# Minibinder designs against a Nitrososphaerota lipoate–protein ligase

A phenylalanine on a strand of the target, with a tryptophan nearby, was the landmark of this binding site. The target was lipoate–protein ligase from Nitrososphaerota, possibly a single domain of it, and the binder was an 82-residue minibinder. Every structure and binding outcome here was computed, and nothing was measured.

Target sequence: MRRFLGGLALSAGTRKCIVYRSERGKTIRLCITVSDGKIAYATFTGDFFGEPAEEFQRLGELLVGLRVDDVDEMMRRIDSFFEKSVTWLAGASPEDFKQALRKILENL

Starting binder sequence: NEEEKEAEVTIDVEEEEVDGEKIVIVTIRIENPNDGKSYIYFGEVDPDNPDPIETLEKYPDKYKMTKKQVRAVAEELLEIAQ

Computed backbone of the complex, before any changes:
């Protein structure tokens, strides 16, 4: 087996953004930068208020370093975040964040 | 004689470019000084989307925001959208 040239595609990230709109009209924008098949940066914005503010400021860090094909781990990290780190969420639901992730991964 | 403090509200504005189009992202941080809890909103400025104001008005006791403070946030968002 030959290792394909893994170094050539590693020097620059590709940024992609999507907007997910729920049936109730709440929106979530997800932007990711992918480098070498891994998420280098991610941001969630949208029609939601969350507590504690400090945890929500780090929401995008949940995905950093994960491979884009490791969908189960990304979903698990989002579930864990809302279960263990979040005390209150209004405007959007945890499922809305997961749907935004599903959408952007389908459109890579 | 009530000595409860009103919320501390911070609004930060950033521009981002997405697919050649500029979008304006607003971060609204609300701290309730009476219990130390803080809340955050990360959203785009959109004059046709009243959702952040509706949410702030729906839960006034949680945020400890006065009606004057909510009105000030709404005016700031409209100004940013212009």
């Amino acid at each position: 087996m030959r290792r394909f040239l893994g170094g050539l595609a590693l020097s620059a990230g590709t940024r992609k953004c999507i907007v997910y709109r729920s049936e109730r009209g709440k929106t979530i924008r997800l932007c990711i930068t992918v480098s070498d098949g891994k998420i280098a940066y991610a941001t969630f914005t949208g029609d939601f208020f969350g507590e504690p503010a400090e945890e929500f400021q780090r929401l995008g860090e949940l995905l950093v370093g994960l491979r884009v094909d490791d969908v189960d781990e990304m979903m698990r990290r989002i579930d864990s975040f809302f279960e263990k780190s979040v005390t209150w969420l209004a405007g959007a639901s945890p499922e809305d964040f997961k749907q935004a992730l599903r959408k952007i991964l389908e459109n890579l | 004689n009530e000595e409860e403090k009103e919320a501390e509200v911070t609004i930060d504005v950033e521009e981002e470019e997405v697919d050649g189009e500029k979008i304006v992202i607003v971060t609204i941080r609300i701290e309730n000084p009476n219990d130390g809890k803080s809340y955050i909103y990360f959203g785009e400025v959109d004059p046709d989307n009243p959702d952040p104001i509706e949410t702030l008005e729906k839960y006034p006791d949680k945020y400890k925001m006065t009606k004057k403070q909510v009105r000030a946030v709404a005016e700031e968002l409209l100004e940013i959208a212009q």

In the starting model, the binder's third strand ran along the target, making backbone hydrogen bonds to the target's Gly46, Gly50 and Ala53. The binder's first helix lay against the target's Phe49 and Trp88, while its first two strands reached the target's Arg15, Cys17 and Arg29. Each design below made one change to the current lead, initially the starting binder, and was compared with that lead.

Design 1. What F42N did, basically, was boost predicted binding. The binder's Phe42, in the third strand, had packed against the target's Thr45, Phe48, Phe56 and Gln57. Asn42 gave up all of that packing and kept only the backbone hydrogen bond to the target's Gly46. Lost contacts do not explain a gain, though one possibility is that a smaller side chain let the strand settle more comfortably against the target. F42N was carried forward in the current lead.

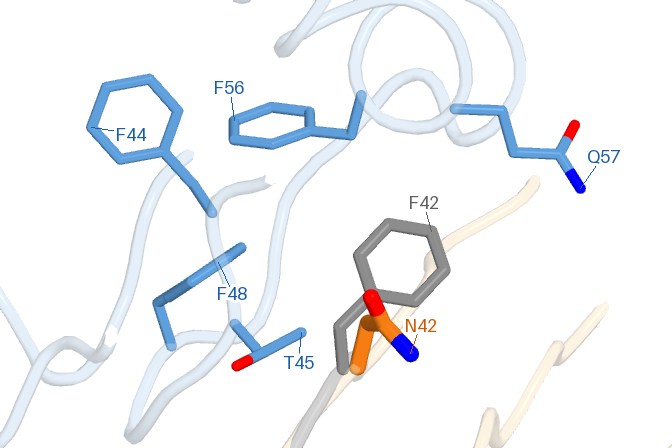
F42N, with the old side chain in gray, the new one in orange, and the target's Phe44, Thr45, Phe48, Phe56 and Gln57 in blue. Throughout, dashed lines are the polar contacts of just the one model drawn; the text follows the consensus of the predictions, so the two can differ.

Design 2. For I40V, predicted affinity was sharply down. The binder's Ile40, also in the third strand, had made a backbone hydrogen bond to the target's Gly50 and packed against Ala53, Phe56 and Gln57. Valine keeps the branched shape but is one carbon shorter, and with it no reliable complex was modelled. This lead may have depended on the full reach of isoleucine, but there were no trustworthy new contacts to confirm that. Ile40 stayed.

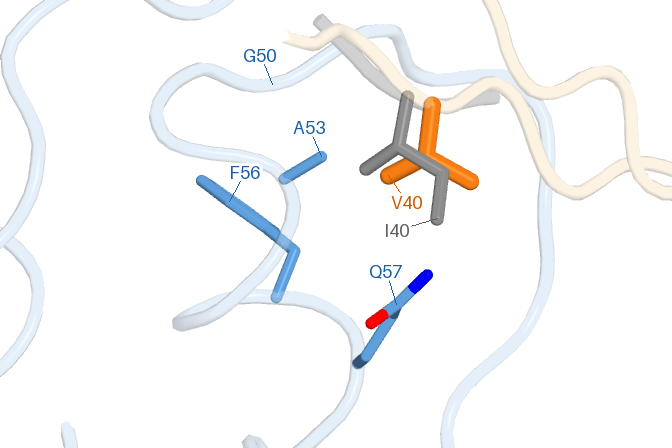
I40V beside the target's Gly50, Ala53, Phe56 and Gln57.

Design 3. The likely effect of T55L was that predicted binding got neither stronger nor weaker. In the binder's first helix, Thr55 had rested against the target's Phe49. The longer, more hydrophobic leucine kept that contact and also reached the target's Ala90 and Gly91. There appeared to be room for it, but touching these small residues brought no clear benefit, and the change was not kept.

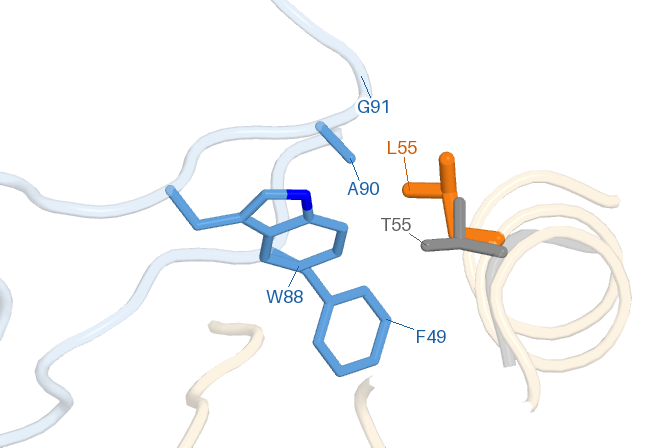
T55L with the target's Phe49, Trp88, Ala90 and Gly91.

Design 4. In the prediction, I25L greatly reduced binding. Ile25, in the binder's second strand, had packed against the target's Thr45, whereas the leucine variant could not be placed on the target with confidence. The two side chains are the same size, but isoleucine branches closer to the backbone and generally suits strands better. Shape or support for the sheet may therefore have mattered more than hydrophobicity alone. The current lead kept Ile25.

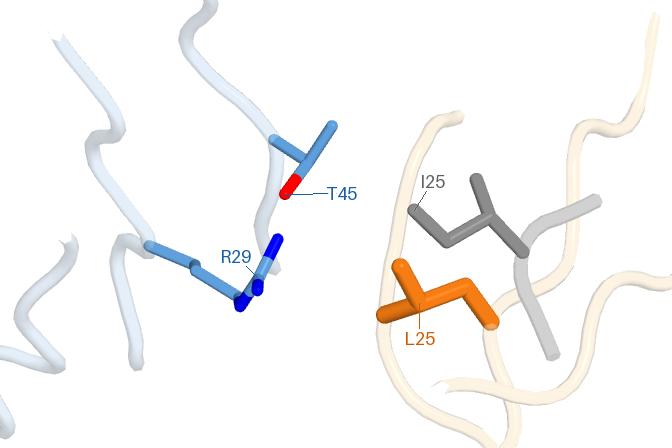
I25L near the target's Arg29 and Thr45.

Design 5. With E16L, computed affinity fell steeply. Glu16, in the binder's first strand, had formed a salt bridge with the target's Arg15. Leucine offers an arginine neither an opposite charge nor a hydrogen bond acceptor, and the variant had no dependable binding pose. The lost charge pair was a plausible cause, and the change was dropped.

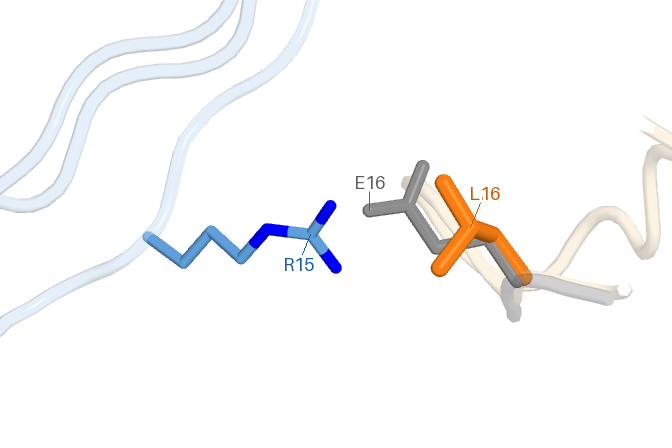
E16L, laid onto the earlier design's pose, beside the target's Arg15.

Design 6. The effect of D51A was that predicted binding got much weaker. The binder's Asp51, in the first helix, had lain against the target's Lys26 and Asp47, forming a salt bridge with the lysine while sitting close to the like charge of the aspartate. Alanine removed the attraction and the repulsion together, and the modelled complex became uncertain. The salt bridge may have been worth more than the repulsion cost, although an aspartate near the start of a helix can also stabilize the helix itself. Asp51 was retained.

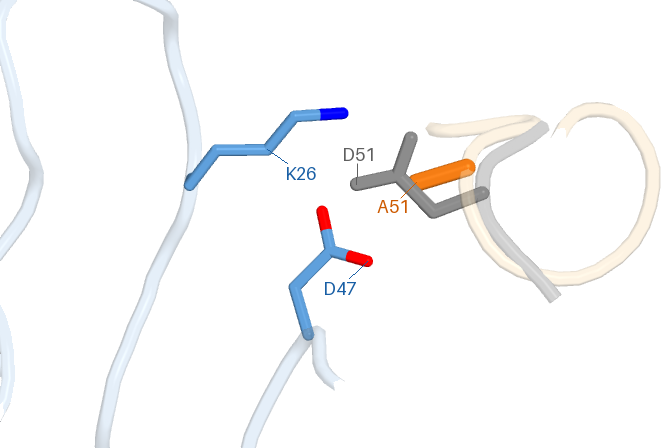
D51A with the target's Lys26 and Asp47.

Design 7. What I40A did was cut predicted binding heavily. Alanine left only a methyl group where the binder's Ile40 had covered the target's Ala53, Phe56 and Gln57, and no convincing pose emerged. Together with design 2, this suggested that the current lead coped poorly with less hydrophobic bulk at this point on the third strand. The lead was unchanged.

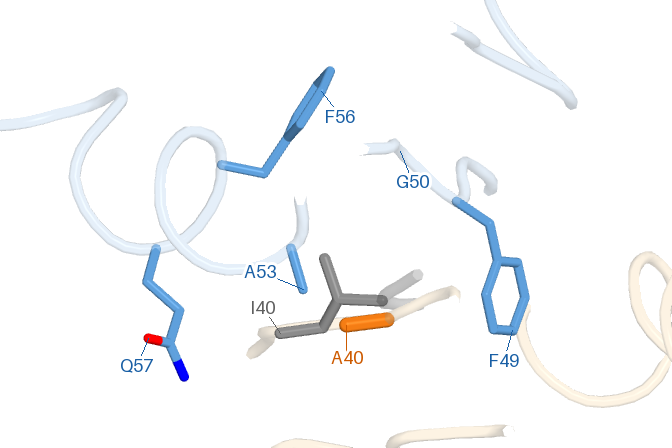
I40A among the target's Phe49, Gly50, Ala53, Phe56 and Gln57.

Design 8. For Y41I, predicted affinity was far lower. The binder's Tyr41, in the third strand, had lain along the target's Gly46, Asp47, Phe48 and Phe49. The isoleucine variant gave no trustworthy arrangement of the two proteins. Isoleucine suits a strand, but it lacks the broad ring and the hydroxyl that probably fitted tyrosine to this partly aromatic, partly polar stretch. Tyr41 stayed.

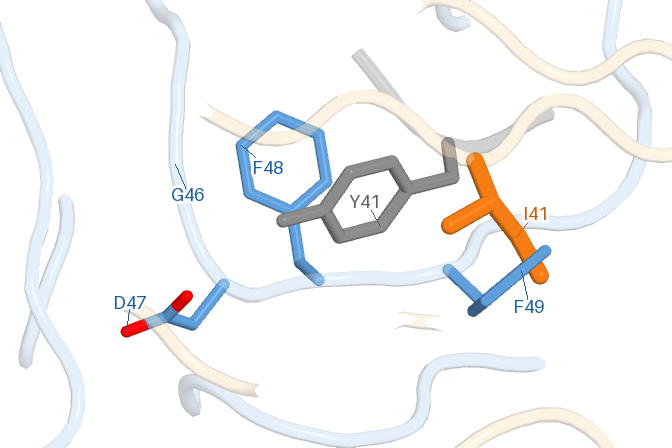
Y41I, laid onto the earlier design's pose, with the target's Gly46, Asp47, Phe48 and Phe49.

Design 9. The expected effect of K62G was that binding got much weaker. In the current lead, Lys62 of the binder's first helix formed a salt bridge with the target's Glu51 and packed against Trp88. Lysine can do both because it carries its charge at the end of a long hydrocarbon chain. Glycine can do neither and tends to destabilize helices, so any of these losses could have left the complex as poorly defined as it was. The change was not carried forward.

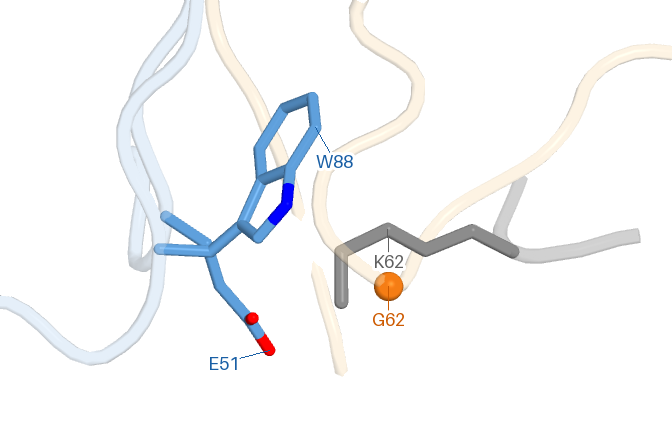
K62G, laid onto the earlier design's pose, near the target's Glu51 and Trp88.

Design 10. What Y63F did, according to the model, was boost binding greatly. The binder's Tyr63, in the first helix, had packed against the target's Trp88, and Phe63 touched both Trp88 and Phe49. Removing the hydroxyl may have let the ring sit more easily in this aromatic patch, with no polar group to bury. The added contact was probably not the whole explanation, since tyrosine had also reached Phe49 in the starting model. The current lead became F42N/Y63F.

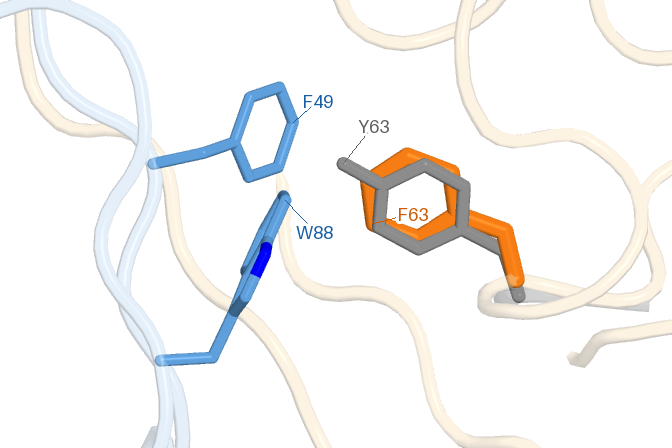
Y63F against the target's Phe49 and Trp88.

Design 11. With I40V, now made on the F42N/Y63F lead, predicted affinity was flat. The binder's Val40 kept the backbone hydrogen bond to the target's Gly50 and the packing on Ala53 and Phe56, but no longer reached Gln57. Elsewhere, the binder's Asp51 gained packing on the target's Lys26, while its Tyr41 and Pro52 lost contact with the target's Asp47 and Phe49, respectively. The contrast with design 2 suggested that Phe63 made the interface more forgiving, and that the earlier steep losses may partly have reflected a fragile lead. With no gain, Ile40 was kept.

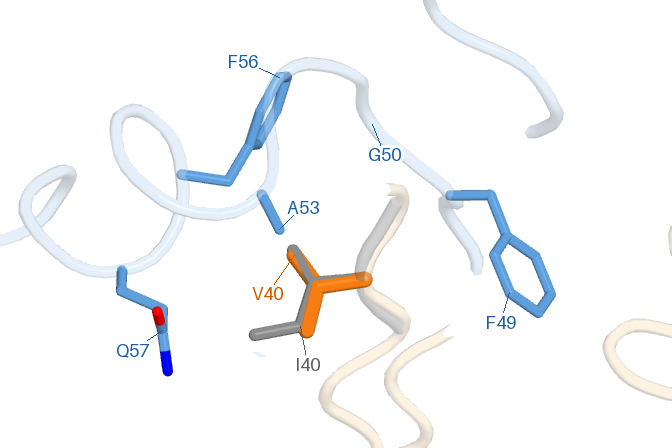
I40V on the F42N/Y63F lead, with the target's Phe49, Gly50, Ala53, Phe56 and Gln57.

Design 12. The computed effect of E14K was little or no difference in binding. Position 14, in the binder's first strand, made no lasting contact with the target as either glutamate or lysine. The only shift was that the binder's Tyr41 stopped packing on the target's Asp47. Reversing a charge presumably mattered little where it had no partner across the interface. The lead stayed as it was.

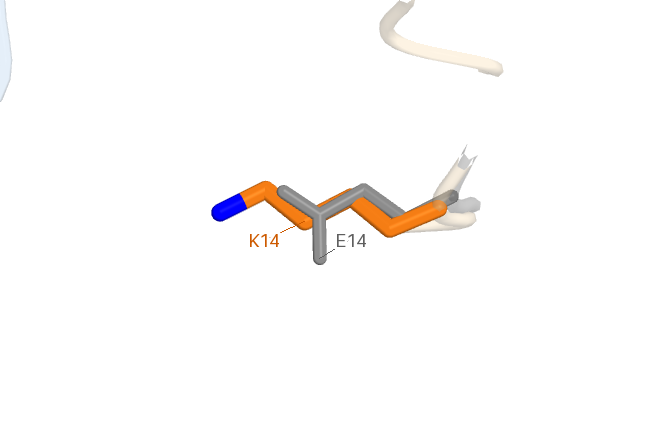
E14K, with no target residue close enough to be drawn.

Design 13. In effect, I30V left predicted binding as it was. The binder's Ile30, in the second strand, had packed against the target's Phe49, and Val30 did the same. Both are branched hydrophobic residues that favor strands, and the extra carbon of isoleucine was apparently not needed to reach the ring. The change was not adopted.

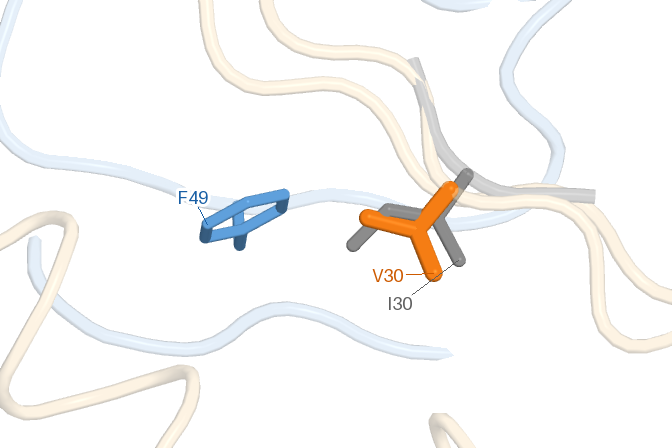
I30V beside the target's Phe49.

Design 14. For V70A, computed affinity was down. Position 70 lay in the binder's second helix and had no consistent contact with the target before or after the change, so the interface contacts did not explain the loss. The smaller side chain may have loosened the binder's own packing. Val70 was retained.

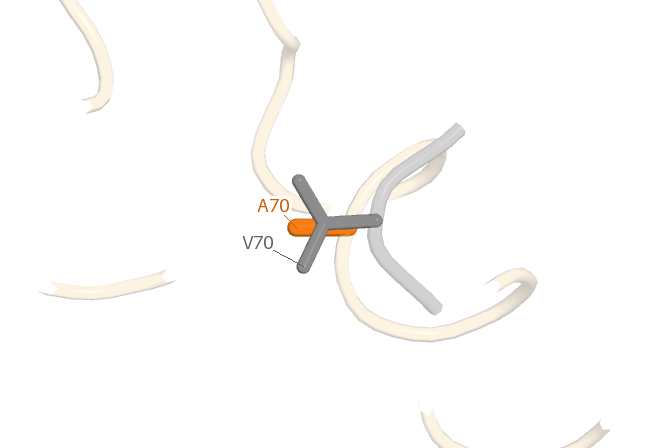
V70A, which had no target residue near enough to show.

Design 15. The predicted effect of P60A was that binding got stronger. Neither proline nor alanine at this position in the binder's first helix made steady contact with the target. However, the neighboring Tyr59 gained packing on the target's Ala90, while the binder's Tyr41 lost its contact with the target's Asp47. Proline constrains the backbone and lacks an amide hydrogen, so alanine may have let the helix present its neighboring side chains better. The current lead became F42N/P60A/Y63F.

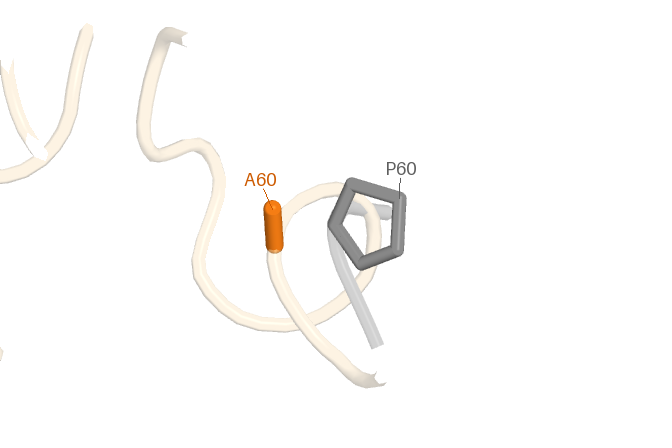
P60A, with no target residue within drawing range.

Design 16. What N42D did, basically, was leave predicted binding unchanged. The binder's Asp42 kept the third strand's backbone hydrogen bond to the target's Gly46, just as Asn42 had. Farther away, a backbone hydrogen bond between the binder's Glu17 and the target's Arg15 disappeared. The two side chains are nearly the same size, which fitted the idea that compactness mattered more than charge here. Asn42 stayed.

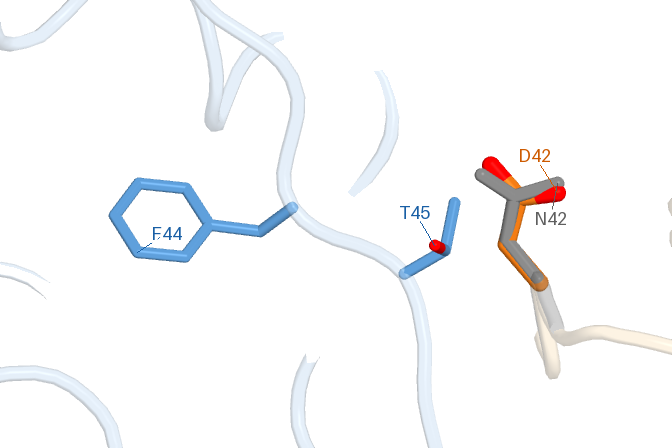
N42D near the target's Phe44 and Thr45.

Design 17. With V18Y, predicted affinity held about level. Val18, in the binder's first strand, had packed against the target's Cys17. Tyr18 kept that contact, added packing on the target's Lys16 and hydrogen-bonded to the backbone of Cys17. Meanwhile, the salt bridge between the binder's Glu44 and the target's Arg29 was lost. The gains and the loss may have cancelled, and the change was not kept.

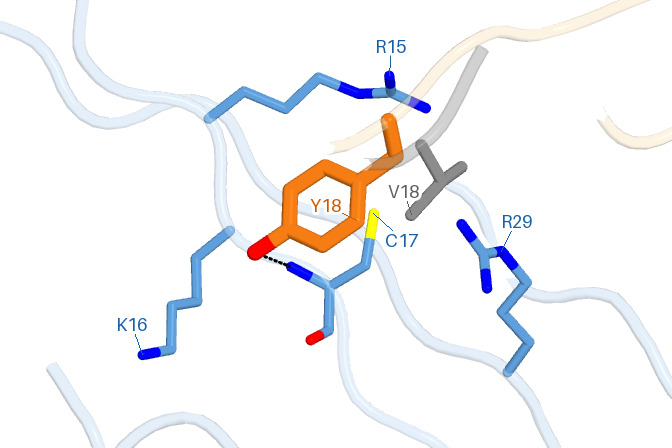
V18Y with the target's Arg15, Lys16, Cys17 and Arg29.

Design 18. The effect of I30F was that predicted binding got weaker. The binder's Phe30 still packed against the target's Phe49 from the second strand, as Ile30 had, so the contacts alone did not account for the drop. Since the smaller valine had been tolerated, a bulky ring may have crowded the other binder side chains gathered around the target's Phe49. Ile30 remained.

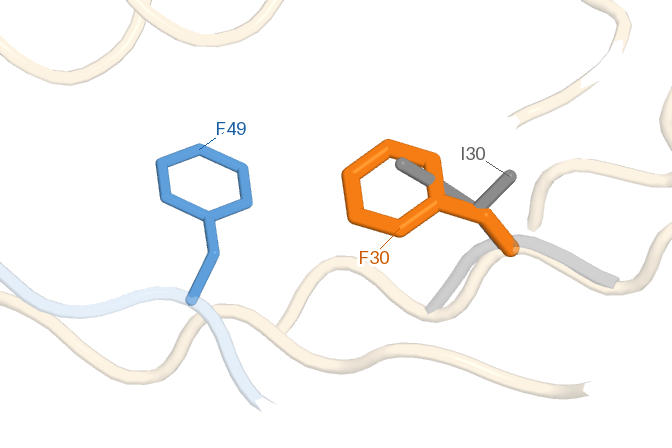
I30F against the target's Phe49.

The best design overall was design 15, F42N/P60A/Y63F. It was predicted to bind far better than the starting binder, and its interface was modelled with confidence.

Final binder sequence: NEEEKEAEVTIDVEEEEVDGEKIVIVTIRIENPNDGKSYIYNGEVDPDNPDPIETLEKYADKFKMTKKQVRAVAEELLEIAQ

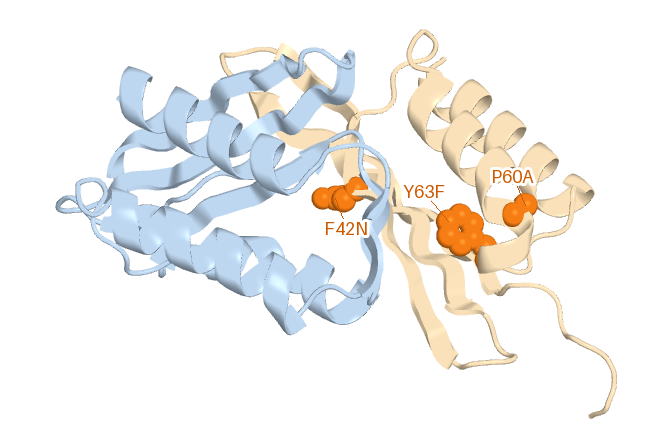
The whole final complex, with the target in pale blue, the binder in pale orange, and the side chains changed by F42N/P60A/Y63F as orange spheres.

The predictions favored a binder whose third strand paired with the target's backbone at Gly46, Gly50 and Ala53. On that strand, binder position 40 needed a branched hydrophobic side chain over the target's Ala53 and Phe56, with isoleucine the safer choice and valine tolerated only once Phe63 was present. Position 41 did far better with tyrosine than with isoleucine, and position 42 suited a compact asparagine or aspartate.

The models also favored close packing around the target's two exposed aromatics. In the best design, the binder's Ile30, Tyr41, Pro52, Thr55 and Leu56 surrounded the target's Phe49, while its Tyr39, Tyr59, Lys62 and Phe63 covered Trp88. Phenylalanine was preferred to tyrosine at binder position 63, alanine to proline at 60, and isoleucine or valine to phenylalanine at 30. Around the edges, acidic side chains at binder positions 16 and 51 were favored opposite the target's Arg15 and Lys26.

The predictions argued against removing those acids, putting alanine at binder position 40 or glycine at 62, or swapping Ile25 for leucine, although all of these were tested only before Y63F. They also argued against shrinking the binder's Val70, even though it lay away from the target. Larger side chains at binder positions 18 and 55 added contacts without improving predicted binding.